Designing an antibody Fv against SdhE

How does an antibody grip greasy side chains that sit among charged ones? This site on the bacterial FAD assembly factor SdhE mixes methionine, leucine, valine and phenylalanine with acidic and basic residues, across a loop and neighbouring helices. A binder must cover the nonpolar surface while leaving polar groups either water or a partner.

Target: MEHDLIVNHLTKLHWACRRGMLELDVLLGNFLKEAYPGLPVEEKKIFVELLECADTDLFAWLLGQEKPAEGKFAKITEAIRCHAQSRVQL

Starting Fv: VH: EVQLVESGGGLVQPGGSLRLSCAASGFTLSSYYMHWVRQAPGKGLEWVASILEELGIISYADSVKGRFTISADTSKNTAYLQMNSLRAEDTAVYYCARLELVLLGKSGLVLTIVYWGQGTLVTVSS VL: DIQMTQSPSSLSASVGDRVTITCRASQSISNVLAWYQQKPGKAPKLLIYSASTLESGVPSRFSGSRSGTDFTLTISSLQPEDFATYYCQQLFITPLTFGQGTKVEIK

This is the structural model for those sequences.
């Protein structure tokens, strides 16, 4: 199945967000539930591509101090970080 | 104030079953990782299982996988640990604990366990 | 699975001593490590999270540090209430493994 079909398959996306890394699973899971439905389709595709990256890269970008090497991930990783921060403050 | 109260411990024969409860007050249980940690007499701490009910995230230690089931009842604000096929090595005090993702000084995101229950003793013996 | 090797398993110390306890992770866990204090018959109490951040209400004589996969809990001047067992736990990836504990006893 191609990844562009996955953008509308929430059960598969939910599973793809599960890494066994507690902090990462919360960030990805909350974003998928609360912010992802409202994204433009182009940003949804980028999120699906982001989920294919190595867990060490995702941790470094979302929870660490590193920025993504690929510029296309800069906006989506910042959106996920901002969502997590605003969610805790509520 | 946040409180966690475990119950359901007791004496059971090998192969038997028990269900532990963790009643939560002061917060909405389904929004946090709830955590079971056990401690055999005179031994160290061992993570058993975790649930984040709101996101459907569940995980188990290999030593209990297939025998234990963690669950939550949102209407009762209570987490459960159903323990089946109990063995002598399952003898322990069982603690529940709350994990959360919090902001550190509004600039960082961290996971922490601040709140623990008092524990409930499970003894598996013939 | 990530093994947490904690040392020493026990130590004897006097009030006022500087105490150092170490945990080594078998692979990278970033800084996602907590330190707990446990007294007999009580639940564990969080001291330090994220390797070096002191929990609210915990005395400043407790500190934590990280060098790669080596983590250290330091008590700068041991007090009578600090005689307890201490555990590290990695919270990076399941299974969420603990060190085996360090019992700090009065000399």
């Amino acid at each position: 199945m191609e990844h562009d079909l996955i953008v509308n398959h929430l059960t598969k996306l939910h599973w793809a967000c599960r890494r066994g890394m507690l902090e990462l699973d919360v960030l990805l899971g909350n974003f998928l539930k609360e912010a992802y439905p409202g994204l433009p389709v182009e940003e949804k595709k980028i999120f699906v591509e982001l989920l294919e990256c190595a867990d060490t890269d995702l941790f470094a970008w979302l929870l660490g101090q590193e920025k993504p090497a690929e510029g296309k991930f800069a906006k989506i990783t910042e959106a996920i970080r901002c969502h997590a921060q605003s969610r805790v403050q509520l | 104030e946040v409180q966690l109260v475990e119950s359901g411990g007791g004496l059971v024969q090998p192969g038997g079953s028990l269900r532990l409860s963790c009643a939560a007050s002061g917060f909405t249980l389904s929004s946090y990782y709830m955590h079971w940690v056990r401690q055999a007499p005179g031994k160290g701490l061992e993570w058993v299982a975790s649930i984040l009910e709101e996101l459907g995230i569940i995980s188990y230690a290999d030593s209990v996988k297939g025998r234990f089931t963690i669950s939550a009842d949102t209407s009762k604000n209570t987490a459960y640990l159903q323990m089946n096929s109990l063995r002598a090595e399952d003898t322990a005090v069982y603690y529940c604990a709350r994990l959360e993702l919090v902001l550190l000084g509004k600039s960082g995101l961290v996971l922490t366990i601040v709140y623990w229950g008092q524990g409930t003793l499970v003894t598996v013996s013939s | 699975d990530i093994q947490m090797t904690q040392s020493p398993s026990s130590l004897s110390a006097s009030v006022g001593d500087r105490v150092t306890i170490t945990c080594r992770a078998s692979q990278s866990i970033s800084n996602v490590l907590a330190w707990y204090q446990q007294k007999p018959g009580k639940a564990p109490k969080l001291l330090i999270y994220s390797a070096s951040t002191l929990e609210s209400g915990v005395p400043s004589r407790f500190s934590g540090s990280r060098s790669g996969t080596d983590f250290t809990l330091t008590i700068s001047s041991l007090q009578p209430e600090d005689f307890a067992t201490y555990y590290c736990q990695q919270l990076f990836i399941t299974p969420l493994t603990f060190g085996q504990g360090t019992k700090v006893e009065i000399k």

Every structure and every effect on binding here comes from computation, with nothing measured. Binder residues carry H: for the heavy chain or L: for the light, target residues have no prefix, and numbering is sequential along each chain. Each step modifies the incumbent, the best design so far, and is judged against it.

Step 1. What happens with alanine in place of H:Ile57, isoleucine in place of both H:Leu109 and H:Leu111, and threonine in place of L:Val32? The originals touch, respectively, Asp25; Leu27 and Leu63; Leu22 and Glu23; and Glu23 and Phe59. Result: The set is expected to reduce affinity greatly. H:Ile111 keeps its position's contacts, but H:Ile109 exchanges Leu63 for Ala84, while H:Ala57 and L:Thr32 only graze the target. Lost packing is the likely cost.

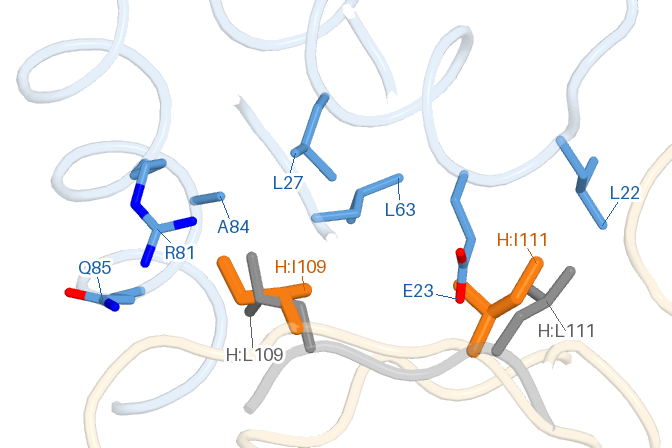
Isoleucine in place of H:Leu109 and H:Leu111 near Leu22, Glu23, Leu27 and Leu63, with old side chains gray, new ones orange and target residues blue. In every panel, a dashed line is a polar contact in that particular model; the text goes by what most predictions agree on, which may be fewer bonds.

Step 2. H:Ser107 grazes Gln85, H:Leu111 contacts Leu22 and Glu23, L:Phe92 covers Met21 and Phe59, and L:Leu96 meets Leu22. What of lysine, valine, isoleucine and glutamine in their respective places? Result: They are predicted to be very harmful. No reliable bound arrangement emerges, so contacts cannot tell us why.

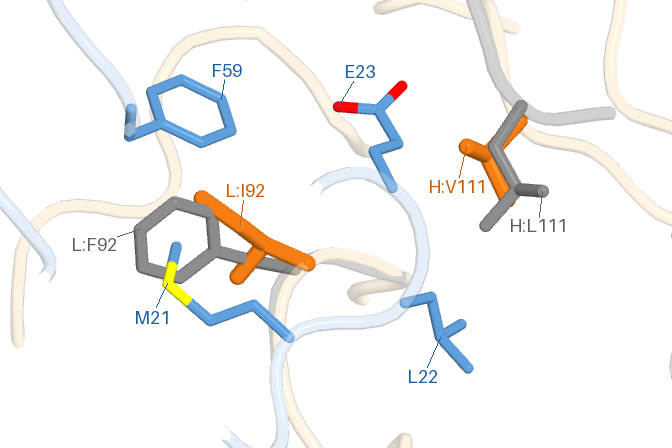
Isoleucine in place of L:Phe92 and valine in place of H:Leu111, beside Met21, Leu22, Glu23 and Phe59.

Step 3. What about alanine in place of H:Leu101, which rests on Val26, and leucine in place of L:Phe92, over Met21 and Phe59? Result: A large reduction in affinity is expected. L:Leu92 keeps both partners and adds a backbone hydrogen bond with Leu22, whereas H:Ala101 loses steady contact. Suspicion falls on the shortened heavy-chain residue.

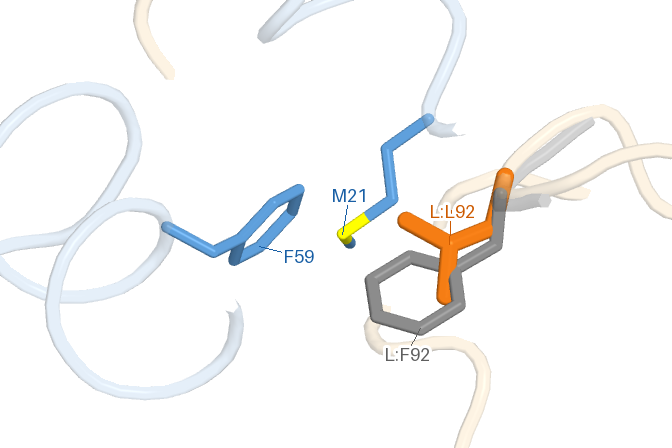
Leucine in place of L:Phe92, beside Met21 and Phe59.

Step 4. H:Tyr33 lies against Leu22 and Val26 and hydrogen-bonds to the Leu22 backbone. H:Val102 brushes Val88, L:Phe92 covers Met21 and Phe59, and L:Thr94 shares a backbone bond with Gly20. How do leucine, leucine, tyrosine and isoleucine fare in their respective places? Result: This combination is predicted to be severely harmful. The modelled complex is too uncertain to single out a mutation.

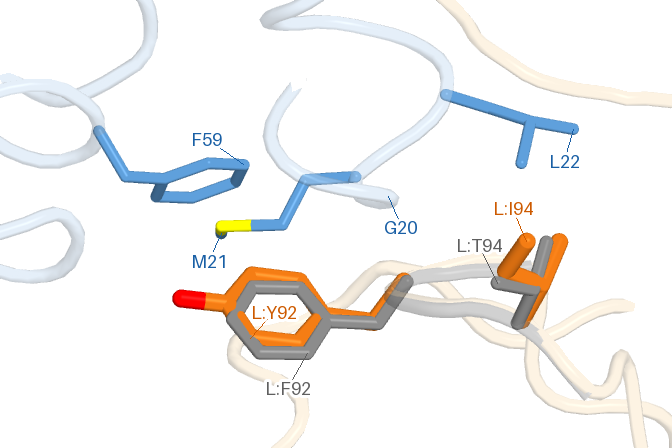
Tyrosine in place of L:Phe92 and isoleucine in place of L:Thr94, overlaid on the earlier pose near Gly20, Met21, Leu22 and Phe59.

Step 5. What follows from methionine in place of H:Leu55, leucine in place of both H:Ile57 and L:Ile93, and asparagine in place of H:Leu111? In order, the originals touch Gly29 and Asn30; Asp25; Met21; and Leu22 and Glu23. Result: Affinity is expected to fall sharply. There is no dependable structure, though a polar amide may suit Leu22 poorly.

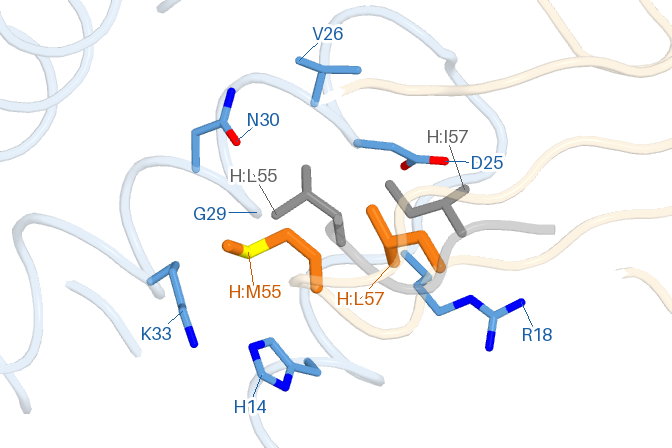
Methionine in place of H:Leu55 and leucine in place of H:Ile57, near Arg18, Asp25, Gly29 and Asn30.

Step 6. How about valine in place of H:Leu109, against Leu27 and Leu63, and asparagine in place of L:Ile93, against Met21? Result: The pair is predicted to be very harmful. L:Asn93 still meets Met21, but H:Val109 reaches only Ala84, and H:Tyr33 loses its hydrogen bond. New backbone bonds to Arg81 and Gln85 apparently cannot compensate.

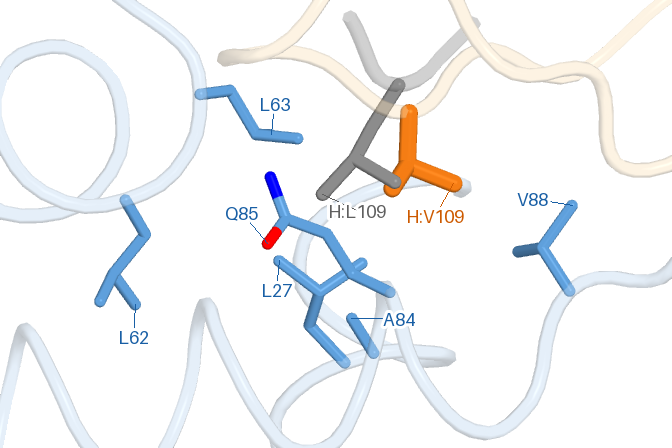
Valine in place of H:Leu109, near Leu27, Leu63 and Ala84.

Step 7. H:Glu54 forms salt bridges with Lys33 and Arg87 but lies near Glu34. H:Lys106 has no steady partner, H:Val110 grazes Glu23, and L:Phe92 covers Met21 and Phe59. What do aspartate, serine, threonine and leucine do in their respective places? Result: They are expected to enhance affinity, and all four enter the incumbent. H:Thr110 hydrogen-bonds to Glu23, and L:Leu92 again adds its Leu22 backbone bond. H:Asp54 trades the salt bridges and the nearby like charge for a backbone bond with Lys33, while H:Ser106 stays unengaged. Better polar pairing may explain the gain, but no mutation is isolated.

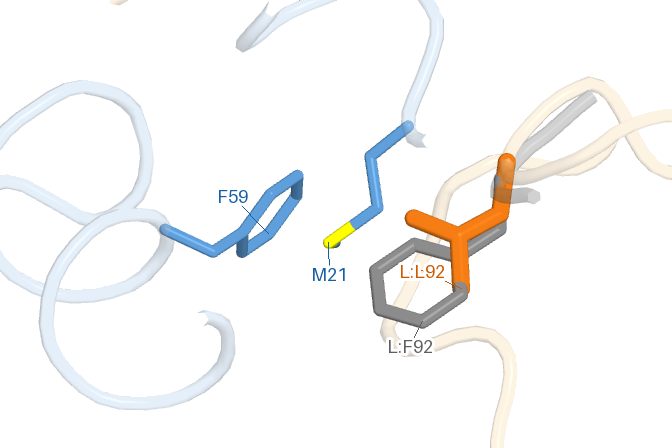
Leucine in place of L:Phe92, with Met21 and Phe59.

Step 8. H:Tyr33 holds Leu22, H:Leu52 now meets Val26, H:Gly108 skims Gln65 and Arg81, and L:Thr94 skims Gly20 and Leu22. What if glycine, alanine, valine and isoleucine take their respective places? Result: Affinity is expected to drop steeply. No trustworthy complex emerges, but stripping side chains from Leu22 and Val26 is a plausible cause.

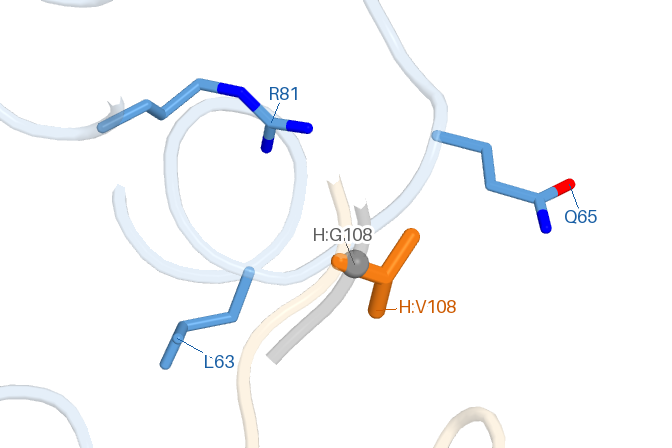
Valine in place of H:Gly108, near Leu63, Gln65 and Arg81.

Step 9. What comes of isoleucine in place of both H:Leu52 and H:Leu111, glycine in place of H:Ser107, and threonine in place of L:Leu92? In order, the originals contact Val26; Leu22 and Glu23; Gln65, Arg81 and Gln85; and Met21, Leu22 and Phe59. Result: The step is predicted to be harmful. H:Ile52 leaves Val26, while H:Ile111 and H:Gly107 lose hydrogen bonds. L:Thr92 gains a bond to Glu23 but uncovers Met21 and Phe59, probably a poor exchange.

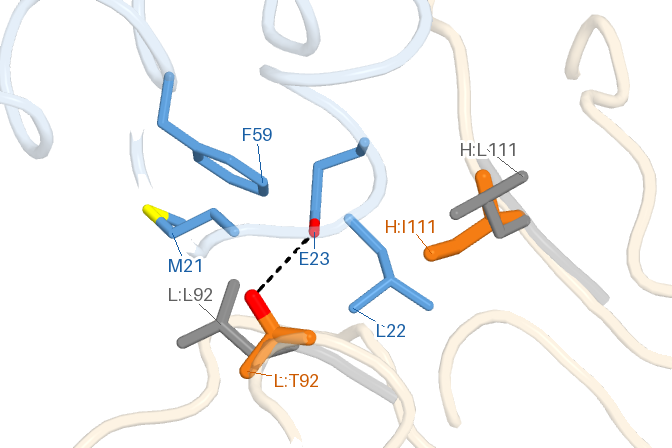
Threonine in place of L:Leu92 and isoleucine in place of H:Leu111, near Met21, Leu22, Glu23 and Phe59.

Step 10. H:Leu52 touches Val26 and L:Ser30 touches Phe59, while H:Glu100 and L:Thr53 lack steady partners. What of tyrosine, asparagine, threonine and tyrosine in their respective places? Result: Enhanced affinity is expected, and all four are carried forward. H:Tyr52 keeps Val26 and adds hydrogen bonds to Asn30 and Arg87, while the other three gain no contacts. A ring with a polar tip suits such a mixed surface, making it the likeliest contributor, though it is not tested alone.

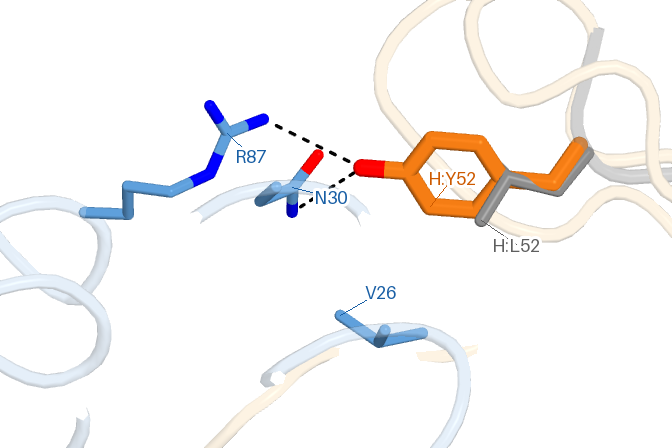
Tyrosine in place of H:Leu52, with Val26, Asn30 and Arg87.

Step 11. H:Val102 has no steady contact, H:Leu109 now meets Gln85 and the Leu63 backbone, L:Leu91 grazes Leu22, and L:Leu92 contacts Met21, Leu22 and Phe59. How do leucine, phenylalanine, glycine and phenylalanine fare in their respective places? Result: They are predicted to be harmless but of no clear benefit, so the incumbent stays. H:Phe109 adds Arg81, Ala84 and Val88, and the other three positions keep their contact patterns. Contacts with Leu22 lost by H:Tyr33 and H:Leu111 may offset that gain.

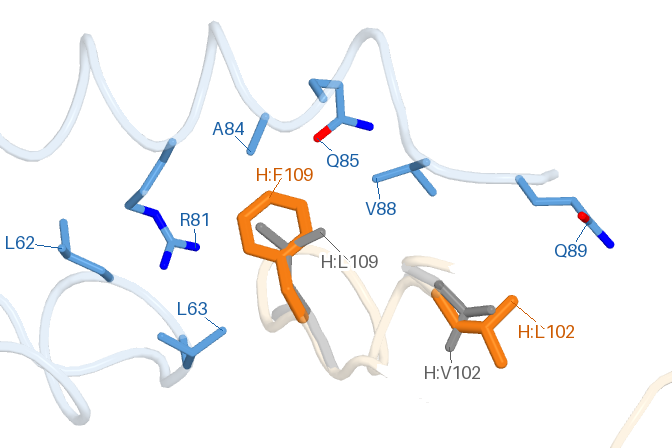
Phenylalanine in place of H:Leu109 and leucine in place of H:Val102, near Leu63, Arg81, Ala84, Gln85 and Val88.

Step 12. What about serine in place of H:Tyr33, histidine in place of H:Leu109, and aspartate in place of both H:Gly56 and L:Leu96? In order, the originals contact Leu22 and Val26; Leu63 and Gln85; Arg18; and Leu22. Result: These mutations are predicted to be very harmful. The binder cannot be placed reliably, although a charge beside nonpolar Leu22 could well be costly.

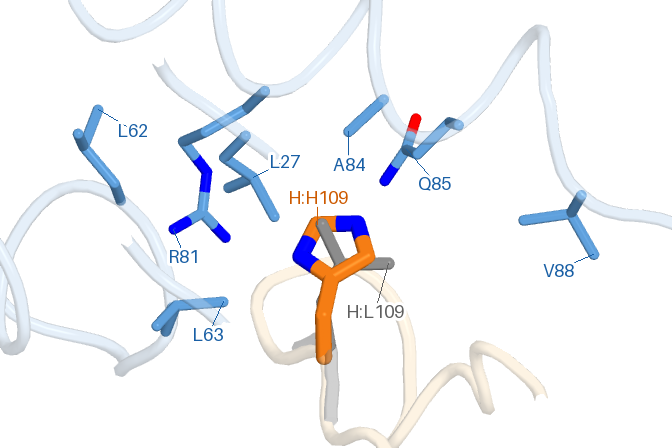
Histidine in place of H:Leu109, near Leu27, Leu63, Ala84 and Gln85.

Step 13. H:Leu99 and L:Leu91 both just brush Leu22. What happens with methionine in place of the first and glycine in place of the second? Result: The pair is predicted to be helpful and joins the incumbent. H:Met99 settles against Leu22 and H:Leu111 gains Val26, although H:Tyr33 loses its hydrogen bond. Flexible methionine probably reaches further. L:Gly91, also present in neutral step 11, still only brushes Leu22, and its share is unclear.

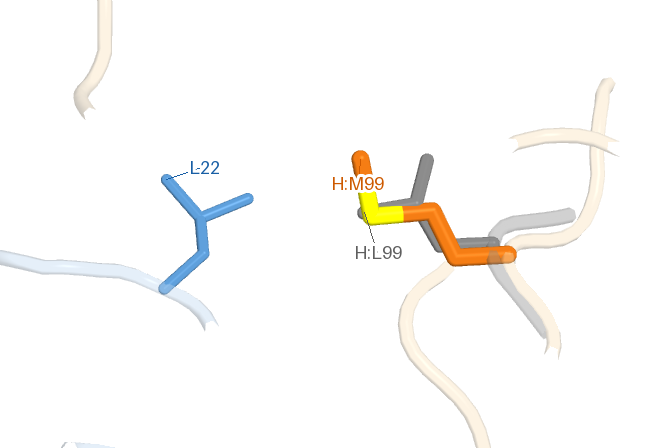
Methionine in place of H:Leu99, beside Leu22.

Step 14. H:Tyr33 covers Leu22 and Val26, H:Tyr52 engages Val26, Asn30 and Arg87, H:Leu103 meets Gln85, and L:Leu96 meets Leu22. What if asparagine, leucine, lysine and methionine take their respective places? Result: This is expected to reduce affinity greatly. All four keep marginal contact at most, which probably explains the loss.

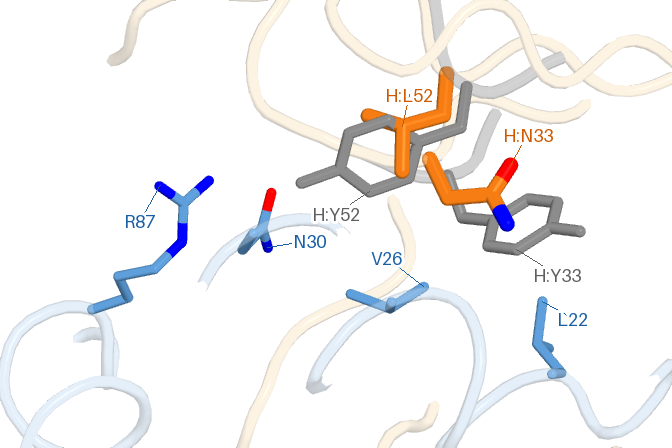
Leucine in place of H:Tyr52 and asparagine in place of H:Tyr33, near Leu22, Val26, Asn30 and Arg87.

Step 15. What of valine in place of H:Tyr33, over Leu22 and Val26, and threonine in place of H:Tyr52, which engages Val26, Asn30 and Arg87? Result: The pair is predicted to be harmful. H:Val33 retains only Leu22 and H:Thr52 loses steady contact, suggesting that these short side chains cannot span the surface the rings cover.

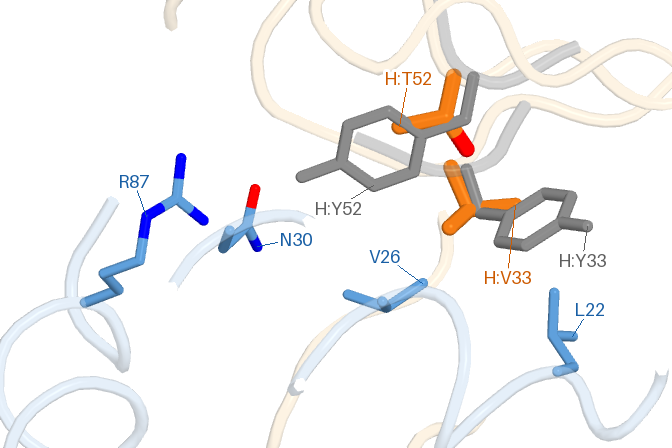
Valine in place of H:Tyr33 and threonine in place of H:Tyr52, near Leu22, Val26, Asn30 and Arg87.

The best design overall combines steps 7, 10 and 13. It is predicted to bind far better than the start, with a confidently modelled interface.

Final Fv: VH: EVQLVESGGGLVQPGGSLRLSCAASGFTLSSYYMHWVRQAPGKGLEWVASIYEDLGIISYADSVKGRFTISADTSKNTAYLQMNSLRAEDTAVYYCARMTLVLLGSSGLTLTIVYWGQGTLVTVSS VL: DIQMTQSPSSLSASVGDRVTITCRASQSINNVLAWYQQKPGKAPKLLIYSASYLESGVPSRFSGSRSGTDFTLTISSLQPEDFATYYCQQGLITPLTFGQGTKVEIK

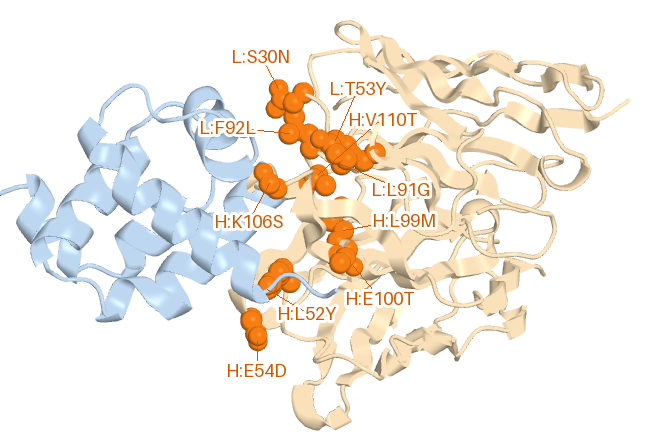
The final complex, with the target pale blue, the binder pale orange and side chains that differ from the start as orange spheres.

What, then, does SdhE want from a binder? The predictions favor nonpolar cover around Leu22 and Val26, supplied by H:Tyr33, H:Met99, H:Leu111 and L:Leu96, with H:Leu101 reaching Leu27, Ala84 and Val88. Met21 and Phe59 suit a sizeable hydrophobic residue at L:92, such as leucine or phenylalanine. The same two appear tolerated at H:109, whereas designs with isoleucine, valine or histidine there fare badly.

Around this core, the predictions favor hydrogen bonds: H:Tyr52 to Asn30 and Arg87, H:Thr110 to Glu23, and backbone bonds involving H:Asp54, H:Gly56, H:Ser107, H:Leu109 and L:Leu92. They argue against shrinking H:Tyr33, H:Tyr52 or H:Leu101, and against replacing the leucines that press on Leu22 with polar or charged residues. Because the mutations come in groups, each of these preferences remains an inference.